A proline, its ring closed back onto its own backbone, sits on an alanine-rich helical stretch of the bacterial D-ribose-binding periplasmic protein. This protein is our target, and the binder is a 70-residue minibinder. All structures and binding effects described here are computed predictions, and none has been measured.

Target sequence: MKRKIHLATAVVALAGLMAGAGGCGGDGKAKDDRPVIGVSLLNLSNEFIVMLKKAMEDKAAELNVRLIVTDAQRSAGRQIEQVERFIAQGVSAIIVNPCEVEASSPAVAKALAAGVPVVNVNSETRAAPTAFVGSRDEESARLAMEYIAQRLGGKGNVLMMQGFLGQAAQLKRDAGAREVLKNTPGLALLAEQSAKWDRGEALSLMENWIQSHGDKVQAVFCQNDEMAMGAVIALEQARRKDKVIVAGVDAIADALQAVRDGRLDATVFQDARGQGGGAVEAAVKLIRKQPCDKETFIPFQLVTKENVDKFLKR

Starting binder sequence: MSKVEYFEPYIFERGDKVVVVYGYDKEKDTYHVVIYDKKKKEFLAEEELSKEEVKELLKDFKNLGGRPLF

Folding the sequences together gives this model.
């Protein structure tokens, strides 16, 4: 059943405005009666988000609930439409992995208006959800940058690869990195640019930085491991990796292996199982009217060659 | 590009109708509002309303959160 929404019309006489939507009955055709949770994910091209989806699926199986998982493909507009469809389908709760702090906020507002519990996972929106499960992204950047500062003896040139500008994780990791730079006056931010969380973009950017900055490149902080691996590949191809410290965030599988092999100097473990599992747990508590924390923060952990084996077995 | 300031939503109810006010457009001086019918399970409207229009809309609605909007 389609719904008509007038986007630009001010409606002064709200009494009696009845769009005759042949109503969505309840989802009476469902073959099983498990609660259904609608999930709108930021972008399934990103390996961490794929890990997050897997963690949610595992927890949903454990808790005997169904997920409907959709990919917003970095479009806040698509994410809003996905949430509208979940509401129309009569899902019991919604999990949103927001595309943008501001532009994804209408999705949260609509879930709240419909009385459907909404959980934000991994990233926030300005419009407060029913619950939030994620990590303090500033902490990830502080851990990586403090490691770089230690390795450089407090002095040297650092370059920063940014994620998608405007996303909560990008903004917070930028702030965490800049806090360390402020507190370590011997470090200089030589260059910064977005590589959009993307390994190929990061490879190309690192190639350009090797050409433009040469021997001045001493360390690279990449706001995620996809970009860190792109940077490592470019530095290896230029035979420069042994002279450049590279740190990432997420602890994805090939980044962990690269840390073990000495190819990547450090990453920061972002616990996708804790975040994804926690978000499904929060949604189930809300469906069952059980006590649920408004915010749950999953800690980050620095990963170096000295401790990487603990993370390879997880 | 977006001049809308989103904030913690305000939720109002009257019978089967729910109104959520969740953003303010500084350029247009309007509020972002959604109106939902709980009985019909459908959105009745999505509007950008002036302060006066919001006050008139909410005249007989109960503020569920207790925080004043104005």
């Amino acid at each position: 059943m389609k719904r008509k929404i007038h986007l630009a019309t001010a409606v002064v006489a709200l009494a009696g405005l009845m769009a005759g939507a042949g109503g969505c009955g309840g989802d009476g055709k469902a073959k099983d009666d498990r609660p259904v949770i609608g999930v709108s994910l930021l972008n399934l091209s990103n390996e961490f988000i794929v890990m997050l989806k897997k963690a949610m699926e595992d927890k949903a199986a454990e808790l005997n609930v169904r997920l409907i998982v959709t990919d917003a493909q970095r479009s806040a507009g698509r994410q809003i439409e996905q949430v509208e469809r979940f509401i129309a389908q009569g899902v019991s709760a919604i999990i949103v992995n927001p595309c943008e702090v501001e532009a994804s906020s209408p999705a949260v507002a609509k879930a709240l208006a419909a009385g459907v519990p909404v959980v934000n996972v991994n990233s926030e929106t300005r419009a407060a959800p029913t619950a939030f499960v994620g990590s303090r992204d500033e902490e990830s950047a502080r851990l990586a940058m403090e490691y770089i500062a230690q390795r450089l003896g407090g002095k040297g040139n650092v370059l920063m690869m940014q994620g998608f500008l405007g996303q909560a994780a990008q903004l917070k990791r930028d702030a965490g990195a800049r806090e360390v730079l402020k507190n370590t006056p011997g470090l200089a931010l030589l260059a910064e640019q977005s590589a959009k969380w993307d390994r190929g973009e990061a490879l190309s950017l690192m190639e350009n930085w090797i050409q433009s900055h040469g021997d001045k490149v001493q360390a690279v902080f990449c706001q995620n491991d996809e970009m860190a691996m792109g940077a490592v590949i470019a530095l290896e191809q230029a035979r420069r990796k042994d002279k450049v410290i590279v740190a990432g965030v997420d602890a994805i599988a090939d980044a962990l292996q690269a840390v073990r092999d000495g190819r990547l100097d450090a990453t920061v473990f972002q616990d996708a199982r804790g975040q994804g599992g926690g978000a499904v747990e929060a949604a189930v508590k809300l469906i069952r009217k059980q006590p649920c924390d408004k915010e749950t923060f999953i800690p980050f952990q620095l990963v170096t060659k000295e401790n990487v084996d603990k993370f390879l077995k997880r | 590009m977006s001049k809308v300031e989103y904030f913690e939503p305000y939720i109002f109810e009257r019978g089967d109708k729910v109104v959520v006010v969740y953003g303010y457009d500084k350029e247009k001086d309007t509020y972002h509002v959604v109106i939902y019918d709980k009985k019909k399970k459908e959105f009745l409207a999505e509007e950008e309303l002036s302060k006066e229009e919001v006050k008139e809309l909410l005249k007989d609605f109960k503020n569920l959160g207790g925080r004043p909007l104005f």

The proline is the target's Pro106, followed by Ala109, Lys110, Leu112, Ala113 and Ala114. The starting binder lays its β-strands across this stretch, while a loop near its N-terminus reaches the target's Glu102, Arg126 and Ala127. Each variant is made from, and compared with, the current lead, which at first is the starting design.

Tyr22→Lys, in the binder's second strand, is predicted to weaken binding greatly. The tyrosine rests on the target's Pro106 and Ala109, whereas the lysine variant has no reliable docked position. Aromatic rings stack well against proline, and a flexible, charged chain is probably a poor substitute. The mutation is dropped.

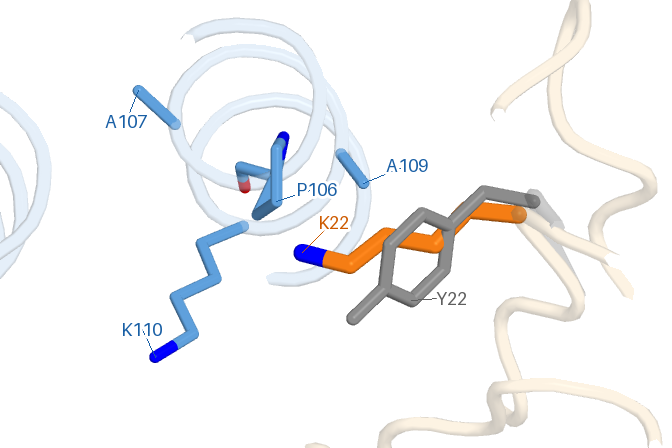
Tyr22→Lys near the target's Pro106, Ala109 and Lys110, with the old side chain gray, the new one orange and target residues blue. These views use one predicted model apiece and draw its polar contacts as dashes; some don't hold up in repeat predictions, and the text doesn't count them.

Val18→Lys, on the same strand, is predicted to diminish binding. Valine touches the target's Ala113, and with lysine the complex cannot be modelled with confidence. An alanine methyl group offers nothing to compensate a charge, which may explain the loss. Valine stays.

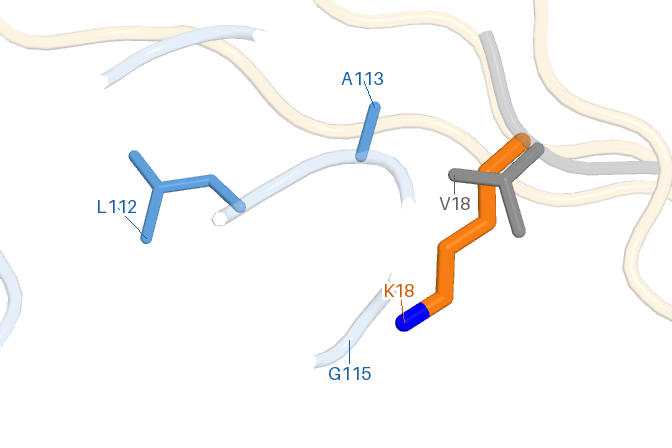
Val18→Lys beside the target's Leu112, Ala113 and Gly115.

With Glu53→Met, in the binder's helix, predicted binding is essentially unchanged. The binder shifts somewhat, but neither side chain makes a lasting contact with the target, and the mutation is not kept.

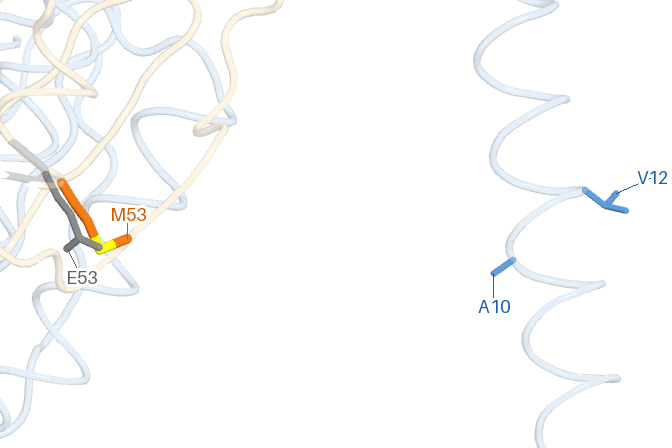
Glu53→Met with the target's Ala10 and Val12.

Val20→Lys also leaves predicted binding about where it was. Valine lies against the target's Ala113, but the lysine variant docks differently, forming salt bridges to the target's Glu100 and Glu102. The charge finds partners in another arrangement with no net advantage, so the current lead stands.

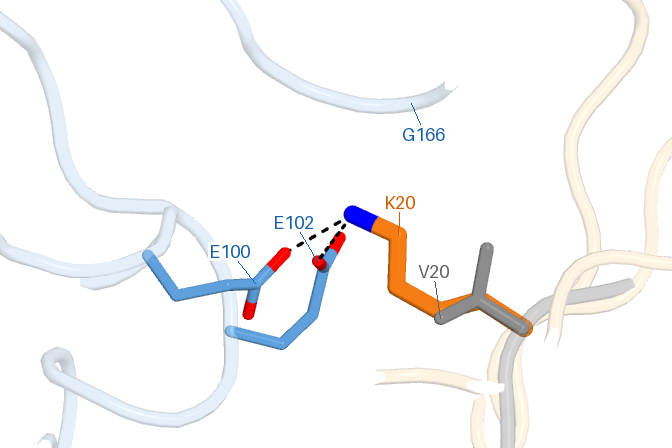
Val20→Lys in the variant's pose, with the target's Glu100, Glu102 and Gly166.

Glu8→Asn, in the binder's N-terminal loop, is predicted to boost binding greatly. Glutamate only grazes the target's Arg126 and Ala128. Asparagine settles against Ala128 and hydrogen-bonds to its backbone, and as the binder shifts, its Tyr36 gains contact with the target's Ile87. A short, neutral amide suits the exposed peptide groups of a loop, and this bond plausibly anchors the edge of the interface. The variant becomes the current lead.

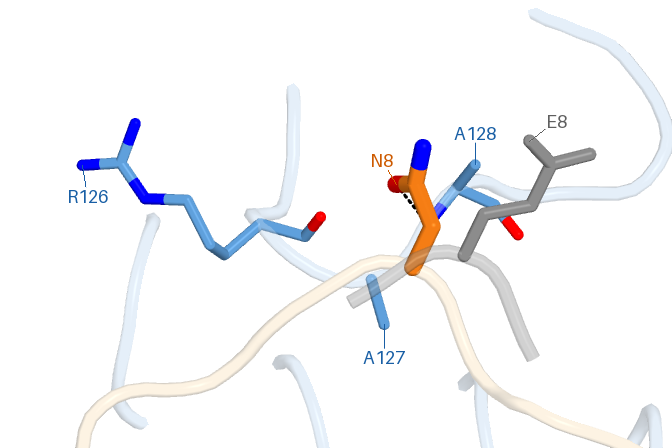
Glu8→Asn at the target's Arg126, Ala127 and Ala128.

Together, Tyr6→Phe and Asn8→Val are predicted to weaken binding. Phenylalanine keeps the tyrosine's contacts with the target's Glu102, Ser105 and Arg126 but loses Pro106. Valine still touches the target's Ala128, without the hydrogen bond. Elsewhere, binder Val20 gains the target's Ala109, and binder Tyr36 leaves the target's Ile87. Both mutations remove a polar group and either could be responsible, so the cost cannot be divided between them. Neither is retained.

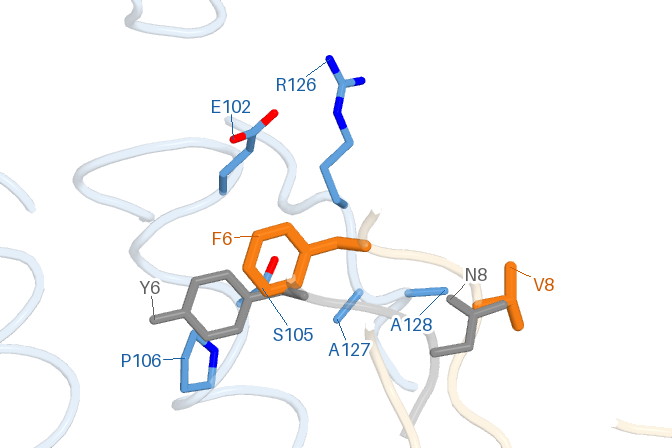
Tyr6→Phe and Asn8→Val among the target's Glu102, Ser105, Pro106, Arg126, Ala127 and Ala128.

His32→Glu, in the third strand, is predicted to strengthen binding. Neither residue steadily touches the target, so the contacts do not explain the gain. Binder Tyr36 again loses the target's Ile87, which suggests that this contact is dispensable. Glu32 joins Asn8 in the current lead.

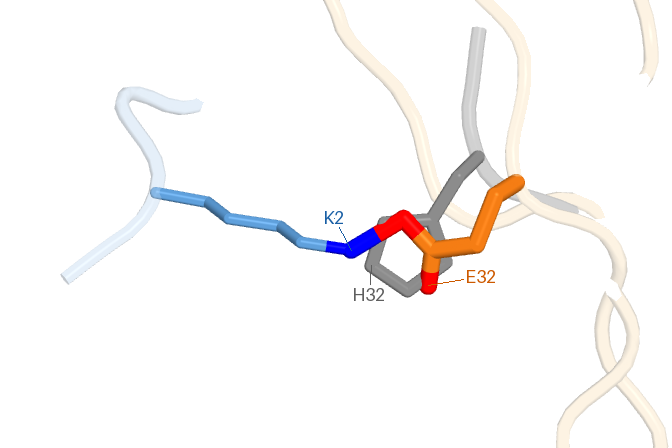
His32→Glu with the target's Lys2.

The pair Glu5→Lys and Leu44→Val is predicted to boost binding. In the binder's loop, Lys5 brushes the target's Glu102, where the glutamate had no regular contact. Position 44, in the fourth strand, has no steady partner before or after. Replacing a negative charge with a positive one near a target glutamate may help, but the contact is marginal and neither mutation is tested alone. Both are carried forward.

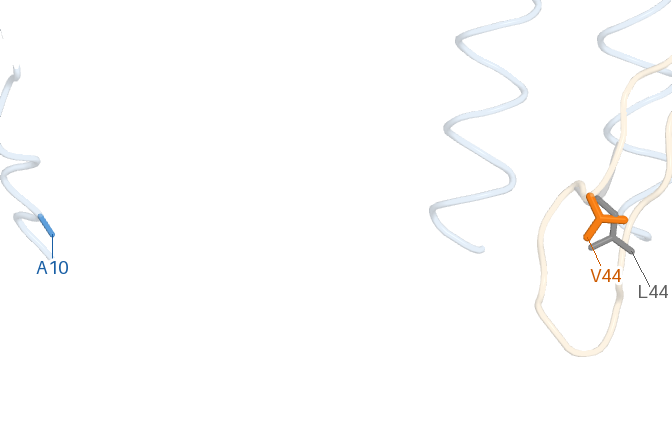
Leu44→Val with the target's Ala10.

Combining Val34→Phe with Pro68→Val is predicted to diminish binding sharply. Val34, in the third strand, lies against the target's Lys110. Phenylalanine instead meets the target's Ser105, Pro106, Ala109 and Ala127, with the binder docked differently. Position 68, in a loop near the C-terminus, makes no lasting contact in either form. The pair is discarded.

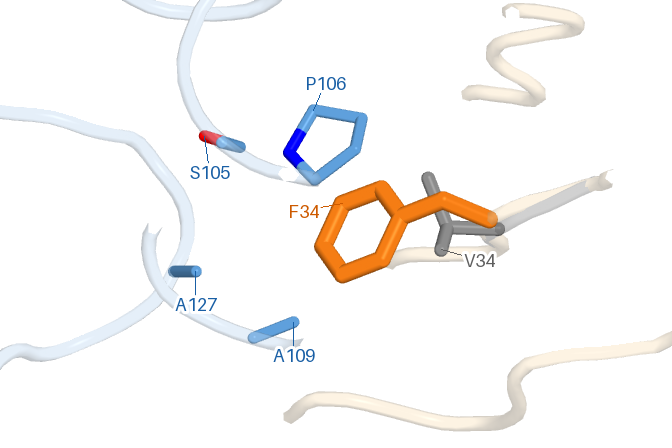
Val34→Phe in the double variant's pose, with the target's Ser105, Pro106, Ala109 and Ala127.

On its own, Val34→Phe is predicted to weaken binding, though less severely. The binder again docks differently, and the ring trades the target's Lys110 for the same new partners. It is probably too bulky for the space valine fills, so touching more of the target brings no benefit. The comparison also suggests that Pro68→Val adds a cost of its own in the pair, perhaps through the binder's conformation. Val34 remains.

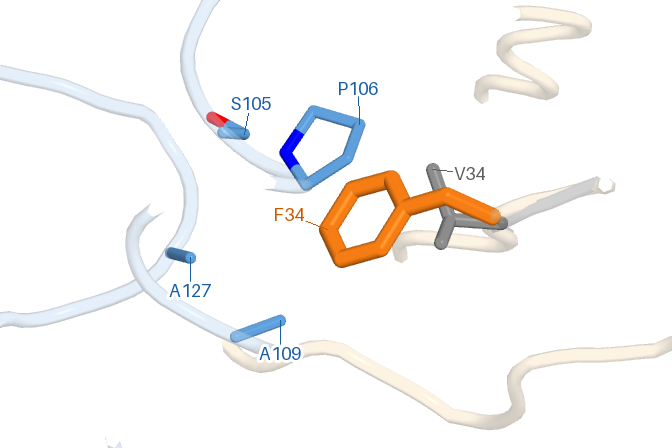
Val34→Phe in the single variant's pose, with the target's Ser105, Pro106, Ala109 and Ala127.

A large drop in predicted binding follows Gly65→Asn, in the binder's C-terminal loop. The docking changes, although neither residue has a steady target contact. Glycine allows backbone angles that are harder for other residues to adopt, so the loop may need it, but the contacts give no answer. Glycine is kept.

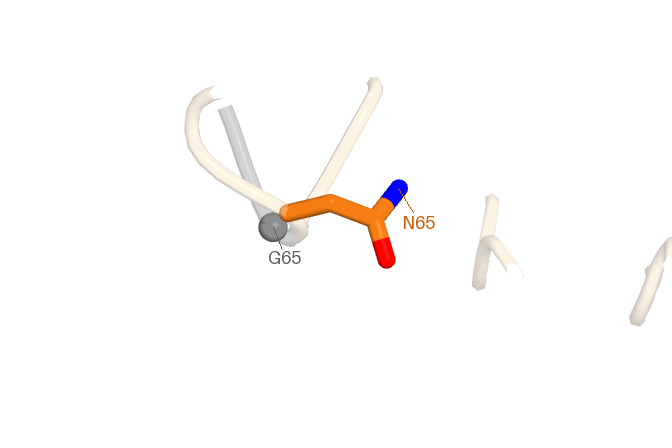
Gly65→Asn in the variant's pose, with no target residue near enough to draw.

Phe12→Tyr, in the first strand, makes no appreciable difference to predicted binding. Neither ring engages the target, so the added hydroxyl has no evident role at the interface. The current lead is unchanged.

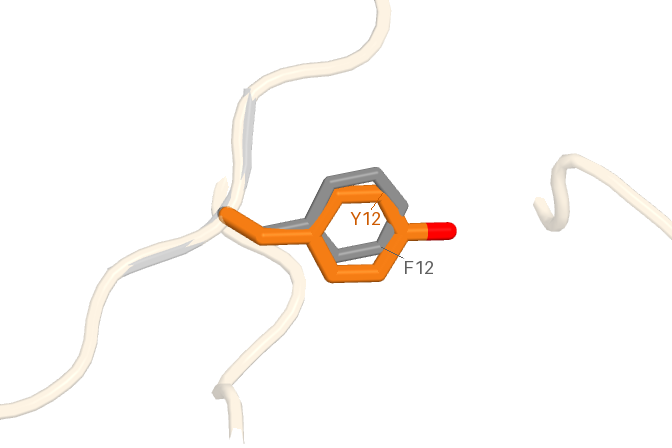
Phe12→Tyr in the variant's pose, with no target residue within drawing range.

Tyr22→Trp is predicted to diminish binding greatly. Where tyrosine covers the target's Pro106 and Ala109, tryptophan yields no dependable model of the complex. With lysine also faring poorly here, the position seems to need a particular size and shape, which aromatic character alone does not supply. Tyrosine stays.

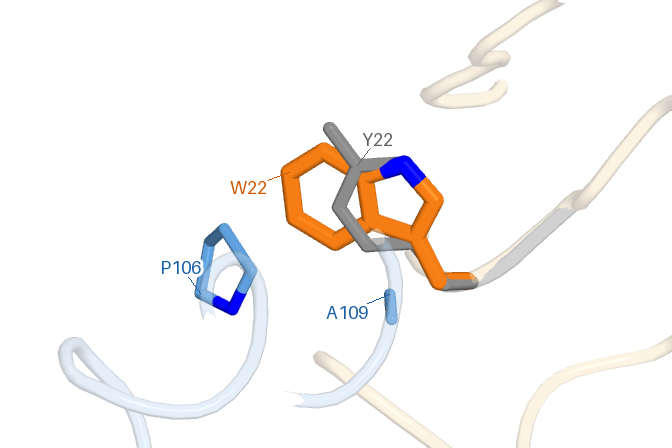
Tyr22→Trp over the target's Pro106 and Ala109.

Lys3→Ser together with Tyr22→Ile is predicted to weaken binding. Position 3, in the N-terminal loop, has no steady contact either way. Isoleucine still reaches the target's Pro106 and Ala109, but binder Tyr6 loses the target's Arg126, and binder Pro9 loses the target's Leu112. A branched side chain may preserve the local packing while seating the nearby loop less well, though a contribution from Ser3 cannot be excluded. Neither mutation is adopted.

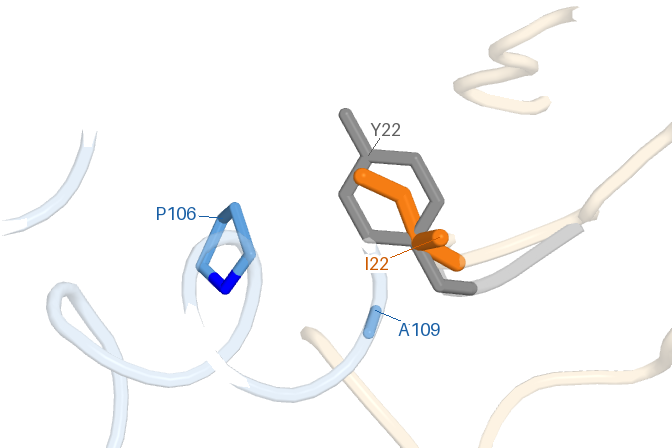
Tyr22→Ile in the variant's pose, with the target's Pro106 and Ala109.

For Tyr6→His with Tyr36→Phe, binding is predicted to weaken greatly. In the current lead, Tyr6 hydrogen-bonds through its backbone to the target's Glu102 and lies against that residue, Ser105, Pro106 and Arg126. Tyr36, in the third strand, covers the target's Ala113 and Ala114. The variant has no trustworthy docked position. The smaller, more polar histidine ring, the missing hydroxyl at position 36, or both could be the cause. Both tyrosines remain.

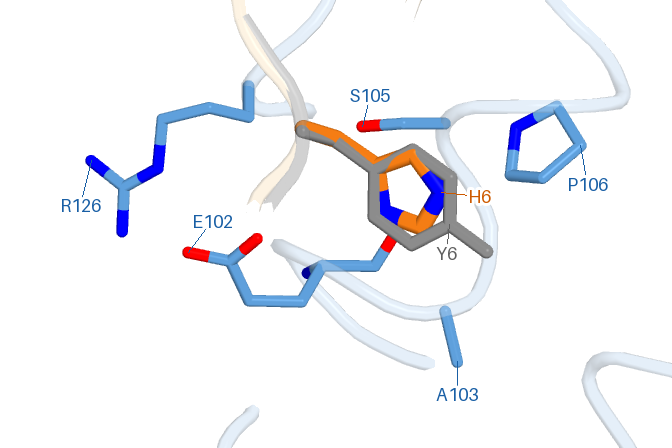
Tyr6→His near the target's Glu102, Ala103, Ser105, Pro106 and Arg126.

Ile11→Leu and Val20→Ala, made together, are predicted to strengthen binding. In the first strand, isoleucine scarcely reaches the target's Leu112, whereas leucine packs against it. At position 20, valine's contact with the target's Ala113 gives way to a light touch on Ala109 and Ala113. Leucine branches farther from the backbone, and alanine may leave room for the helix to settle, but their effects are not separated. Both enter the current lead.

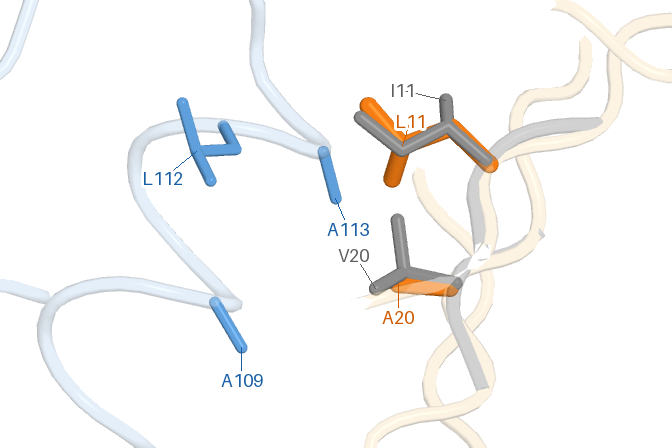
Ile11→Leu and Val20→Ala against the target's Ala109, Leu112 and Ala113.

This last variant is the best design overall. It carries Glu5→Lys, Glu8→Asn, Ile11→Leu, Val20→Ala, His32→Glu and Leu44→Val. Its interface is modelled with confidence, and it is predicted to bind far more strongly than the starting design.

Final binder sequence: MSKVKYFNPYLFERGDKVVAVYGYDKEKDTYEVVIYDKKKKEFVAEEELSKEEVKELLKDFKNLGGRPLF

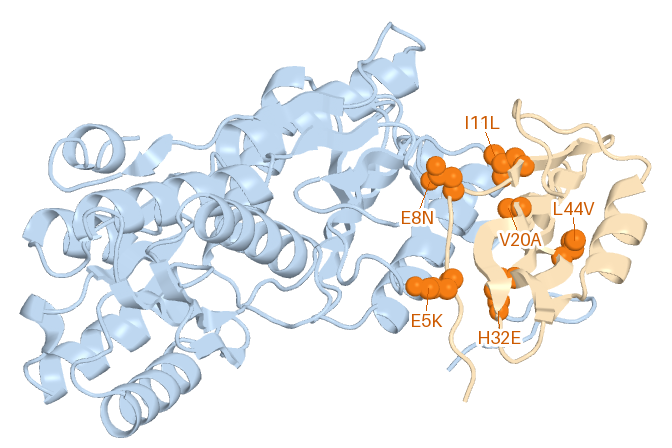
The final complex, with the target pale blue, the binder pale orange and the side chains that differ from the start as orange spheres.

Against this target, the predictions favor a closely fitted, largely nonpolar face over the helix. Binder position 22 prefers tyrosine on the target's Pro106 and Ala109. Compact valines suit position 18, against the target's Ala113, and position 34, against the target's Lys110. Leu11, which packs on the target's Leu112, is favored in combination with a small Ala20. Binder Pro9, Tyr36 and Phe43 extend this face, and binder Glu46 forms a salt bridge with the target's Lys110, although none of these is varied alone.

At the edge, the predictions favor asparagine at binder position 8, bonding to the backbone of the target's Ala128, and support keeping Tyr6 beside the target's Glu102, Ser105 and Pro106. Glu32, and Lys5 with Val44, are favored for less clear reasons. The changes to avoid are lysine at binder positions 18 and 22, larger rings at 22 and 34, and replacement of Gly65 or, more tentatively, Pro68, even though these last residues make no steady contact with the target.